# Mutations in a nanobody against a Pseudomonadota carrier domain-containing protein

Target, a carrier domain-containing protein from Pseudomonadota: MSSTQPPITALGDAPEQSALENELAVLLVESLNLEIAPSEIAPTAPLYGEGLGLDSIDILEVALEVSRKYGFQLRSDDERNQQIFQSLRSLAAHVAQNRGDS

Starting nanobody, numbered sequentially: EVQLLESGGGEVQPGGSLRLSCAASGFDIEYYDMSWYRQAPGKQREWVSTILPFYLTKYAESVKGRFTISRDNAKNTLYLQMSSLRAEDTAVYYCAAGRAGRRGGGGPDYWGQGTLVTVKP

Predicted structure:
Amino acid sequence: MSSTQPPITALGDAPEQSALENELAVLLVESLNLEIAPSEIAPTAPLYGEGLGLDSIDILEVALEVSRKYGFQLRSDDERNQQIFQSLRSLAAHVAQNRGDS
Amino acid sequence: EVQLLESGGGEVQPGGSLRLSCAASGFDIEYYDMSWYRQAPGKQREWVSTILPFYLTKYAESVKGRFTISRDNAKNTLYLQMSSLRAEDTAVYYCAAGRAGRRGGGGPDYWGQGTLVTVKP
Repeated sequence: MSSTQPPITALGDAPEQSALENELAVLLVESLNLEIAPSEIAPTAPLYGEGLGLDSIDILEVALEVSRKYGFQLRSDDERNQQIFQSLRSLAAHVAQNRGDS
Repeated sequence: EVQLLESGGGEVQPGGSLRLSCAASGFDIEYYDMSWYRQAPGKQREWVSTILPFYLTKYAESVKGRFTISRDNAKNTLYLQMSSLRAEDTAVYYCAAGRAGRRGGGGPDYWGQGTLVTVKP
């Protein structure tokens, strides 16, 4: 049995990924009352630290809103959070993997 | 009362590894910006790494890829895993805590007494 074939988890710039990134951009702007348009958030720009400069309270609020909107839990002590919350793109990828089909 | 107690320092060869621990009492580290700083002889104290609430991590450029900050909320303990150590990493390492939500604020509110790390030339 060969396992050389990679899993099909991301195939370039999928339209569903771009739509989700925009949806999350709107969520960020609205939840945090940011004074920018959602389209001004570069999808790969860091959310905390440089980039948007969100602090830990901002991230907590985003995590709560994402959990509510998409129906899954983001744990505060999850080591993967540092990757999940790096950018809109990484957050969208995580949401896509964890929300169920309905 | 807040207390921070570092341990795990010692002597190591270049390229070696050490893990520092910081046992905290008087508050829950999960809700604080927890940091490591270091001070080499004759130099100013410098920031090394911070772990924010929600397990978000930041690193000084000089240690990226070599040091890993982590925490164990059940033990209320902060860690710094140091790898690929170099002579310039020789310093007293300090654990520090600051209130969450600061954006470039005035630095930590609480400090430990430090643990010495010596990387032999």

All structures and binding effects described here are computed predictions, not measurements.

## Ala100Pro

The Ala100Pro mutant looks like a wash in predicted binding. In the binder's CDR3, alanine only grazes target Ser56, and proline adds an equally faint touch on target Ile57. Hydrogen bonds rearrange nearby: binder Asp33 replaces Gly101 as a partner of target Ser56, and binder Arg102 and Arg103 gain backbone bonds to target Asp55. The starting design remains the incumbent.

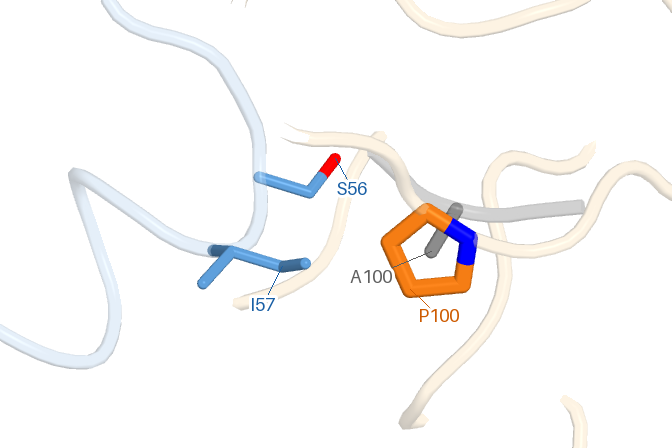
Ala100Pro beside target Ser56 and Ile57, with the old side chain gray, the new one orange and target residues blue. Throughout, dashed lines are the polar contacts of just the one model drawn; the discussion ignores those that don't recur across predictions.

## Thr57Gln

Per the model, Thr57Gln probably leaves recognition of the target intact. The CDR2 threonine hydrogen-bonds to target Gln82, while glutamine lies against that residue and bonds through the backbone. One polar contact seems to substitute for another, and the mutation is not kept.

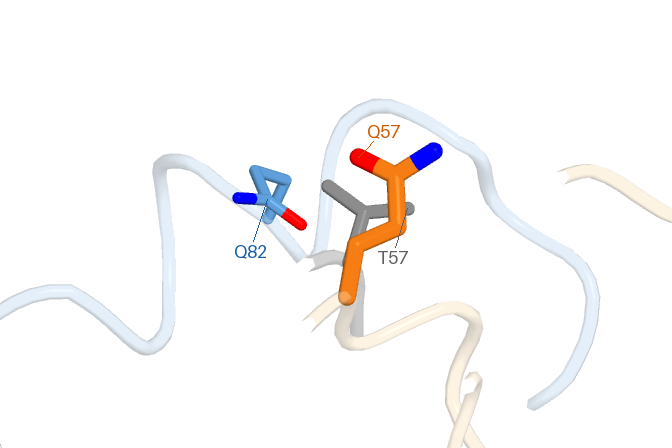
Thr57Gln beside target Gln82.

## Ala100Pro/Gly101Gln

Applied to the incumbent, Ala100Pro/Gly101Gln is predicted to favor binding. Binder Pro100 now rests against target Ser56 and Ile57, while Gln101 gives up glycine's backbone bond to that serine and skims target Asp55 and Ile57. Among other shifts, binder Arg102 gains packing against target Ile57, and binder Asp33 bonds to target Ser56.

Since proline alone is neutral, the gain appears to need Gln101, by itself or with proline. Replacing a flexible glycine may help settle the loop. Both mutations are carried forward.

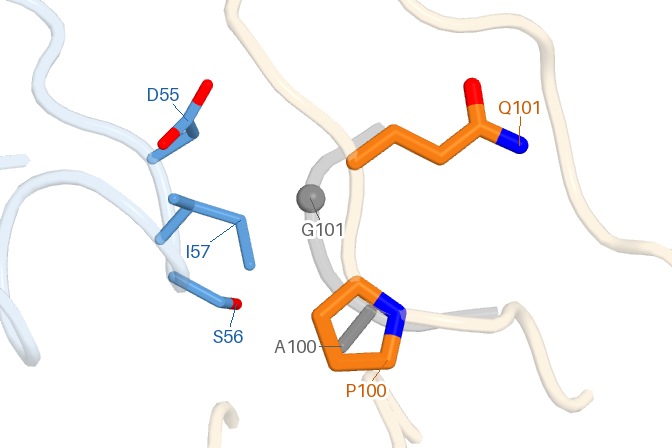
Ala100Pro/Gly101Gln with target Asp55, Ser56 and Ile57.

## Leu52Asp/Gln101Arg

Under Leu52Asp/Gln101Arg, predicted affinity moves sharply downward. Binder Leu52 and Gln101 make only glancing contacts, around target Ser56, yet the mutant has no reliable bound arrangement. Placing a carboxylate near an acidic surface could be costly, but the two effects cannot be separated. The incumbent stands.

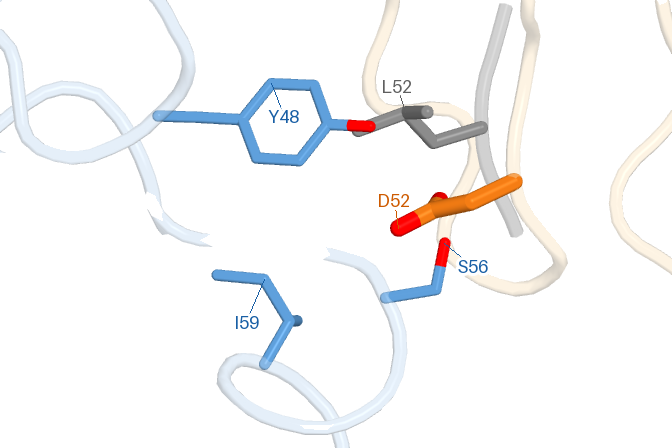
Leu52Asp with target Tyr48, Ser56 and Ile59.

## Arg102Leu/Arg103Ile

The Arg102Leu/Arg103Ile mutant looks like a large step backward in modelled binding. In the incumbent, these CDR3 arginines form salt bridges with target Glu61 and Asp58, respectively. Aliphatic side chains cannot pair with those acids, which plausibly explains why the mutant cannot be placed with confidence. Neither mutation is retained.

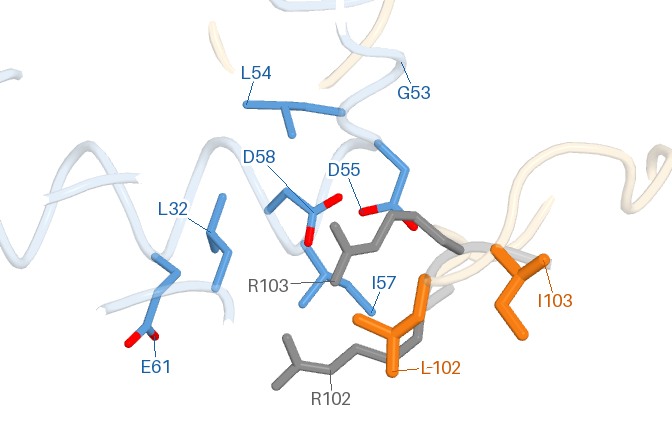
Arg102Leu/Arg103Ile with target residues including Leu32, Asp55, Ile57, Asp58 and Glu61.

## Arg102Ile

According to the model, Arg102Ile probably impairs recognition of the target. Isoleucine preserves the packing against target Ile57 but forfeits the salt bridge to target Glu61. This suggests that the arginine's charge contributes something its hydrocarbon stem cannot. The binder keeps Arg102.

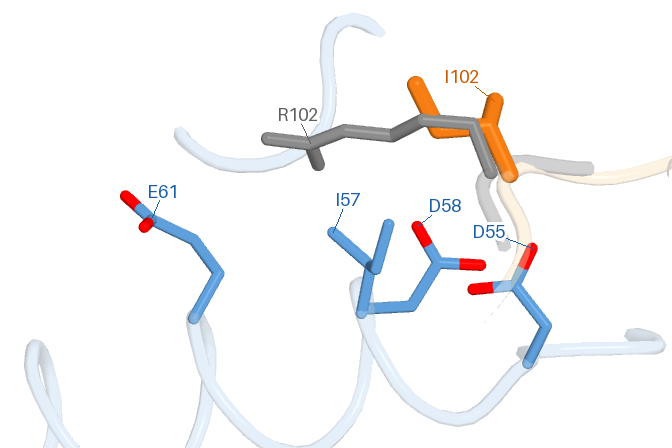
Arg102Ile with target Asp55, Ile57, Asp58 and Glu61.

## Leu56Val/Arg102Gln

Introduced into the incumbent, Leu56Val/Arg102Gln is expected to disfavor binding strongly. Binder Leu56 normally nestles among target Tyr48, Ile59, Asn81 and Phe85. Valine may be too short to fill that site, and neutral glutamine cannot form the salt bridge to target Glu61. No trustworthy complex emerges to show which matters more, and the pair is dropped.

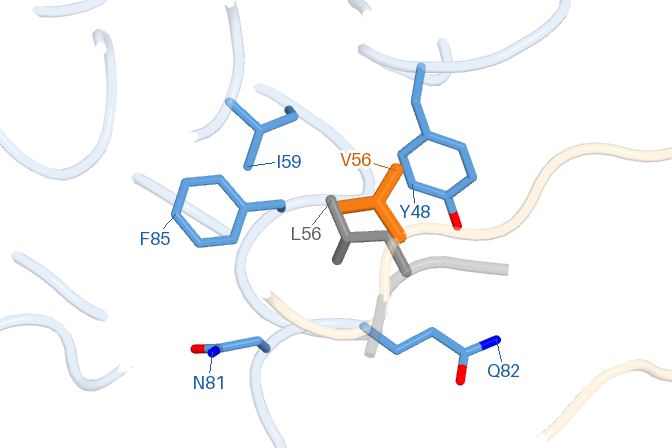
Leu56Val with target Tyr48, Ile59, Asn81, Gln82 and Phe85.

## Tyr55Leu

Under Tyr55Leu, the computed affinity of this binder moves upward. The CDR2 tyrosine lies along the target's acidic Asp77, Asp78 and Glu79 and makes a backbone bond to target Gln82, whereas leucine retains only the Asp77 contact. Meanwhile, binder Phe54 reaches target Leu74, and binder Gln101 gains a backbone bond to target Ser56. The smaller side chain may let its neighbors seat better. Leu55 joins the incumbent.

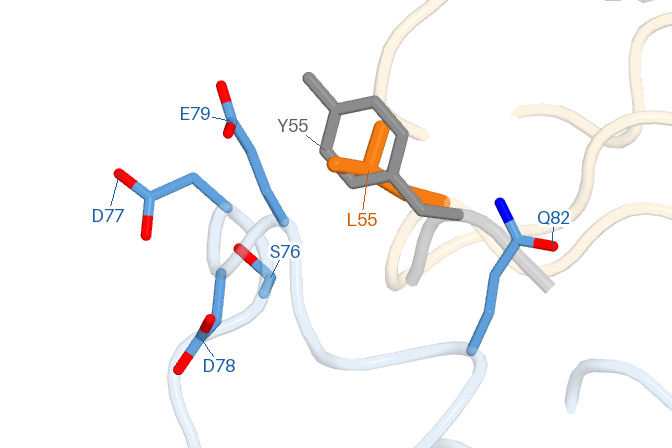
Tyr55Leu with target Ser76, Asp77, Asp78, Glu79 and Gln82.

## Leu56Ile/Pro100Asp

The Leu56Ile/Pro100Asp mutant looks like a setback in the predictions. Isoleucine holds on to target Tyr48, Ile59 and Phe85 but loses leucine's contacts with target Asn81 and Gln82. Aspartate meets target Ile57, bringing negative charge toward an acidic helix. Either the altered branching or the charge could be responsible, and neither mutation is adopted.

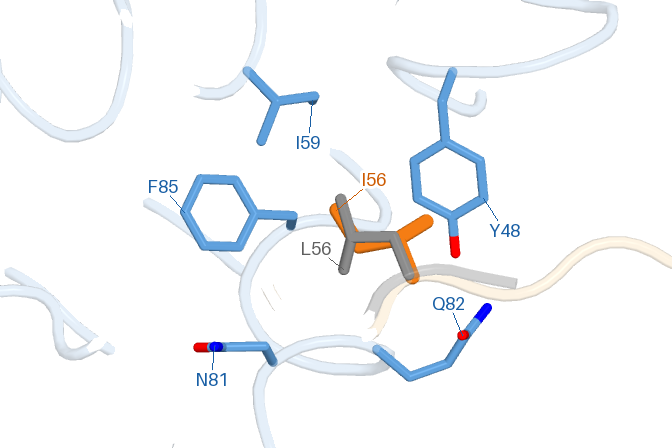
Leu56Ile with target Tyr48, Ile59, Asn81, Gln82 and Phe85.

## Asp33Pro/Phe54Leu

Per the model, Asp33Pro/Phe54Leu probably impairs recognition severely, leaving no dependable binding geometry. Binder Phe54 occupies a pocket lined by target Ile59, Leu60, Ala63, Leu74, Arg75, Ser76, Asn81 and Phe85, which leucine would probably underfill. Proline also removes the CDR1 aspartate that hydrogen-bonds to target Ser56 and may distort the backbone, so neither mutation alone can be blamed. The incumbent is unchanged.

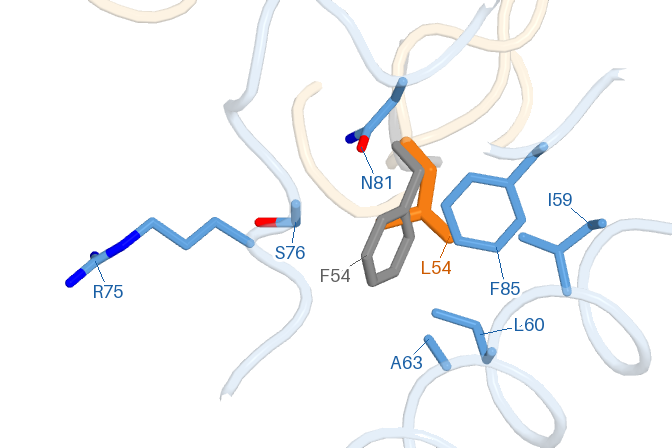
Phe54Leu, laid onto the earlier design's pose, with target Ile59, Leu60, Ala63, Arg75, Ser76, Asn81 and Phe85.

## Leu52Gly

Applied to the incumbent, Leu52Gly disfavors predicted binding. Leucine only brushes target Tyr48 and Ser56, and glycine makes no persistent contact. Such light contacts hardly explain the decline, but leucine may also support the shape of CDR2. It stays in place.

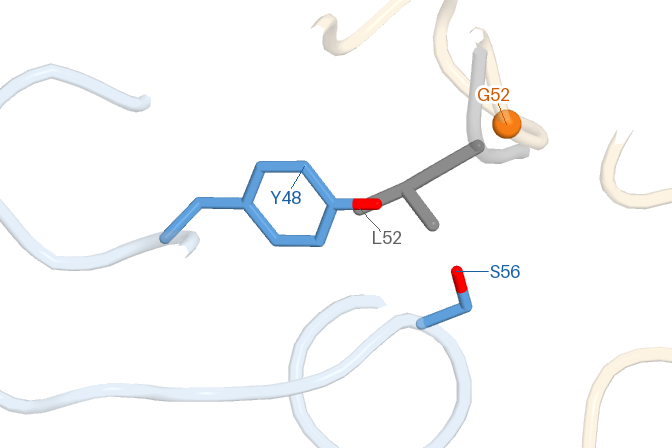
Leu52Gly with target Tyr48 and Ser56.

## Leu56Tyr/Gln101Asp

With Leu56Tyr/Gln101Asp, modelled affinity falls steeply, and the binder's placement becomes uncertain. Tyrosine may crowd the site that leucine fills between target Tyr48, Ile59 and Phe85. Aspartate replaces a residue with a backbone bond to target Ser56 and could be repelled by the adjacent target Asp55. Both are discarded, their separate costs unresolved.

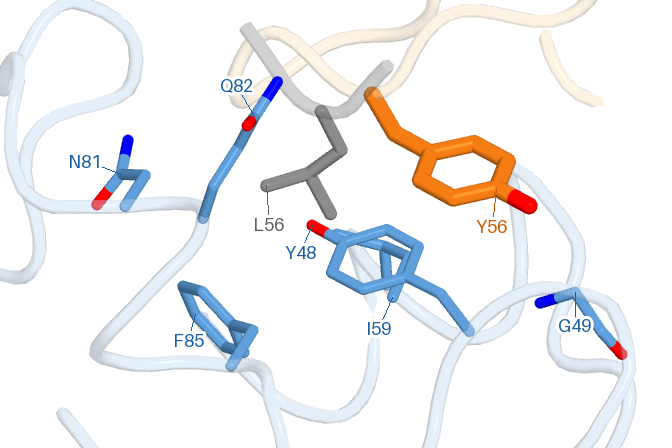
Leu56Tyr with target Tyr48, Gly49, Ile59, Asn81, Gln82 and Phe85.

## Pro53His

The Pro53His mutant looks like a step backward in computed binding. Like the CDR2 proline, histidine leans on target Ser56, and it adds a backbone bond to that serine as binder Gln101 loses one. This exchange does not account for the result, though the polar ring may fit poorly. Histidine is not carried forward.

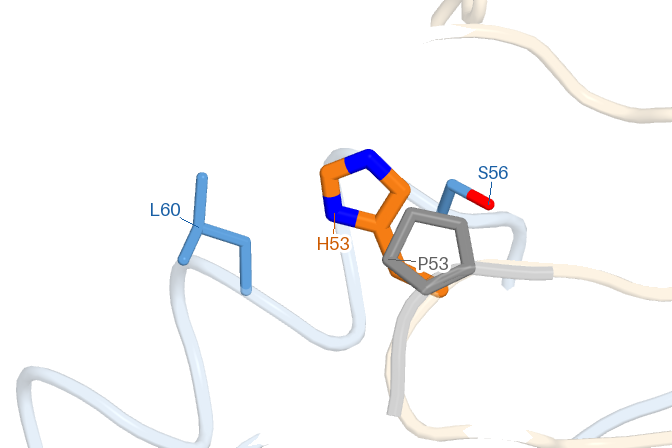
Pro53His with target Ser56 and Leu60.

## Leu56Tyr

In the model, Leu56Tyr alone probably does severe harm to recognition. Leucine's fit against target Tyr48, Ile59, Asn81, Gln82 and Phe85 gives way to a complex that cannot be reliably defined. The site seems too tight for a phenolic ring, and this mutation suffices to explain the earlier loss alongside Gln101Asp. The binder retains Leu56.

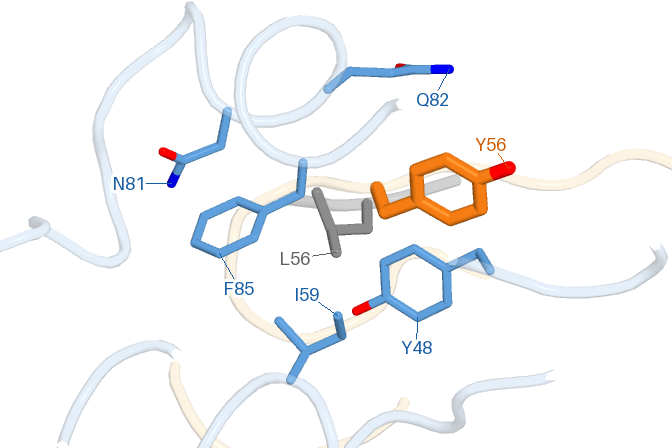
Leu56Tyr with target Tyr48, Ile59, Asn81, Gln82 and Phe85.

## Pro53Leu

Added to the incumbent, Pro53Leu is predicted to favor binding. Leucine keeps proline's packing against target Ser56 and adds a backbone bond to it, while binder Pro100 settles against target Ile57. Some contacts lapse, including the bond from binder Gln101 to target Ser56.

Histidine makes the same contacts with that serine and fares worse, so the new bond cannot be the whole explanation. A flexible aliphatic side chain may better suit the surface near target Leu60. This mutant becomes the incumbent.

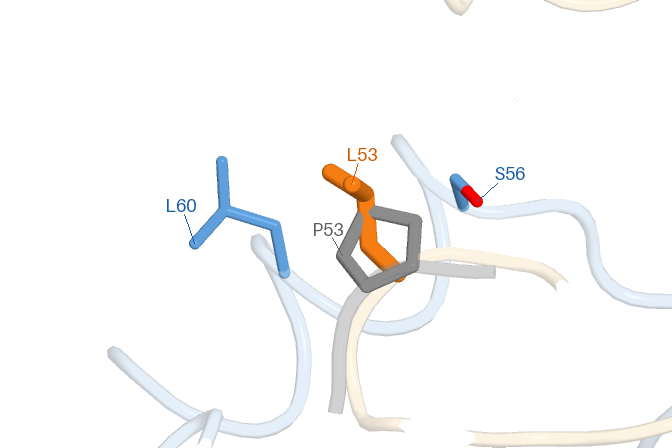
Pro53Leu with target Ser56 and Leu60.

## Leu53Pro/Leu55Asn

Under Leu53Pro/Leu55Asn, expected affinity moves downward. Proline touches target Ser56 and Leu60 but lacks the backbone bond to the serine. Asparagine abandons leucine's packing against target Asp77 and merely grazes target Ser76 and Gln82. Because the reversion undoes a favorable mutation, asparagine's own effect is uncertain. The incumbent holds.

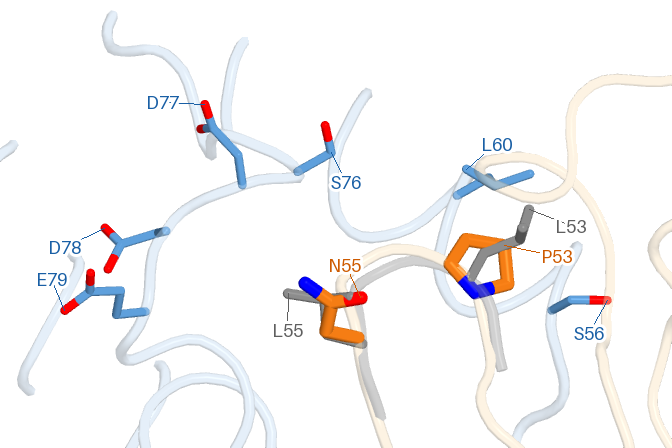
Leu53Pro/Leu55Asn with target Ser56, Leu60, Ser76, Asp77, Asp78 and Glu79.

## Pro53Leu/Tyr55Leu/Ala100Pro/Gly101Gln

The best design overall carries these four mutations. Its predicted binding is far better than that of the starting nanobody, and its interface is modelled with moderate confidence.

Final sequence: EVQLLESGGGEVQPGGSLRLSCAASGFDIEYYDMSWYRQAPGKQREWVSTILLFLLTKYAESVKGRFTISRDNAKNTLYLQMSSLRAEDTAVYYCAAGRPQRRGGGGPDYWGQGTLVTVKP

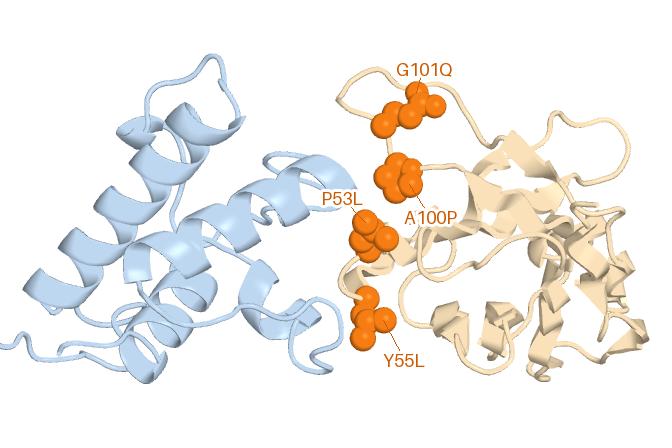
The whole final complex, with the target pale blue, the binder pale orange and side chains that differ from the start as orange spheres.

## What this target wants from a binder

The predictions favor a hydrophobic CDR2. Binder Phe54 fills the pocket around target Ile59, Leu60 and Phe85, although its contribution is never isolated. Binder Leu56 fits beside target Tyr48, where tyrosine is strongly disfavored; valine and isoleucine also fare poorly, but are tested only in pairs. In the binder, leucine is also preferred over glycine at 52, proline or histidine at 53, and tyrosine at 55.

In CDR3, the predictions favor Pro100 together with Gln101 near target Ser56 and Ile57, followed by positive charge: binder Arg102 pairs with target Glu61, and binder Arg103 with target Asp58. Polar contacts complete the interface, from binder Asp33 to target Ser56 and from binder Thr57, where glutamine serves about equally, to target Gln82.

The changes to avoid are removing the CDR3 charges, putting a bulky ring at binder position 56 and, more tentatively, placing aspartate at binder positions 52, 100 or 101, each seen only in an unfavorable double mutant. Shape and charge complementarity appear to matter more to predicted binding than simply adding contacts.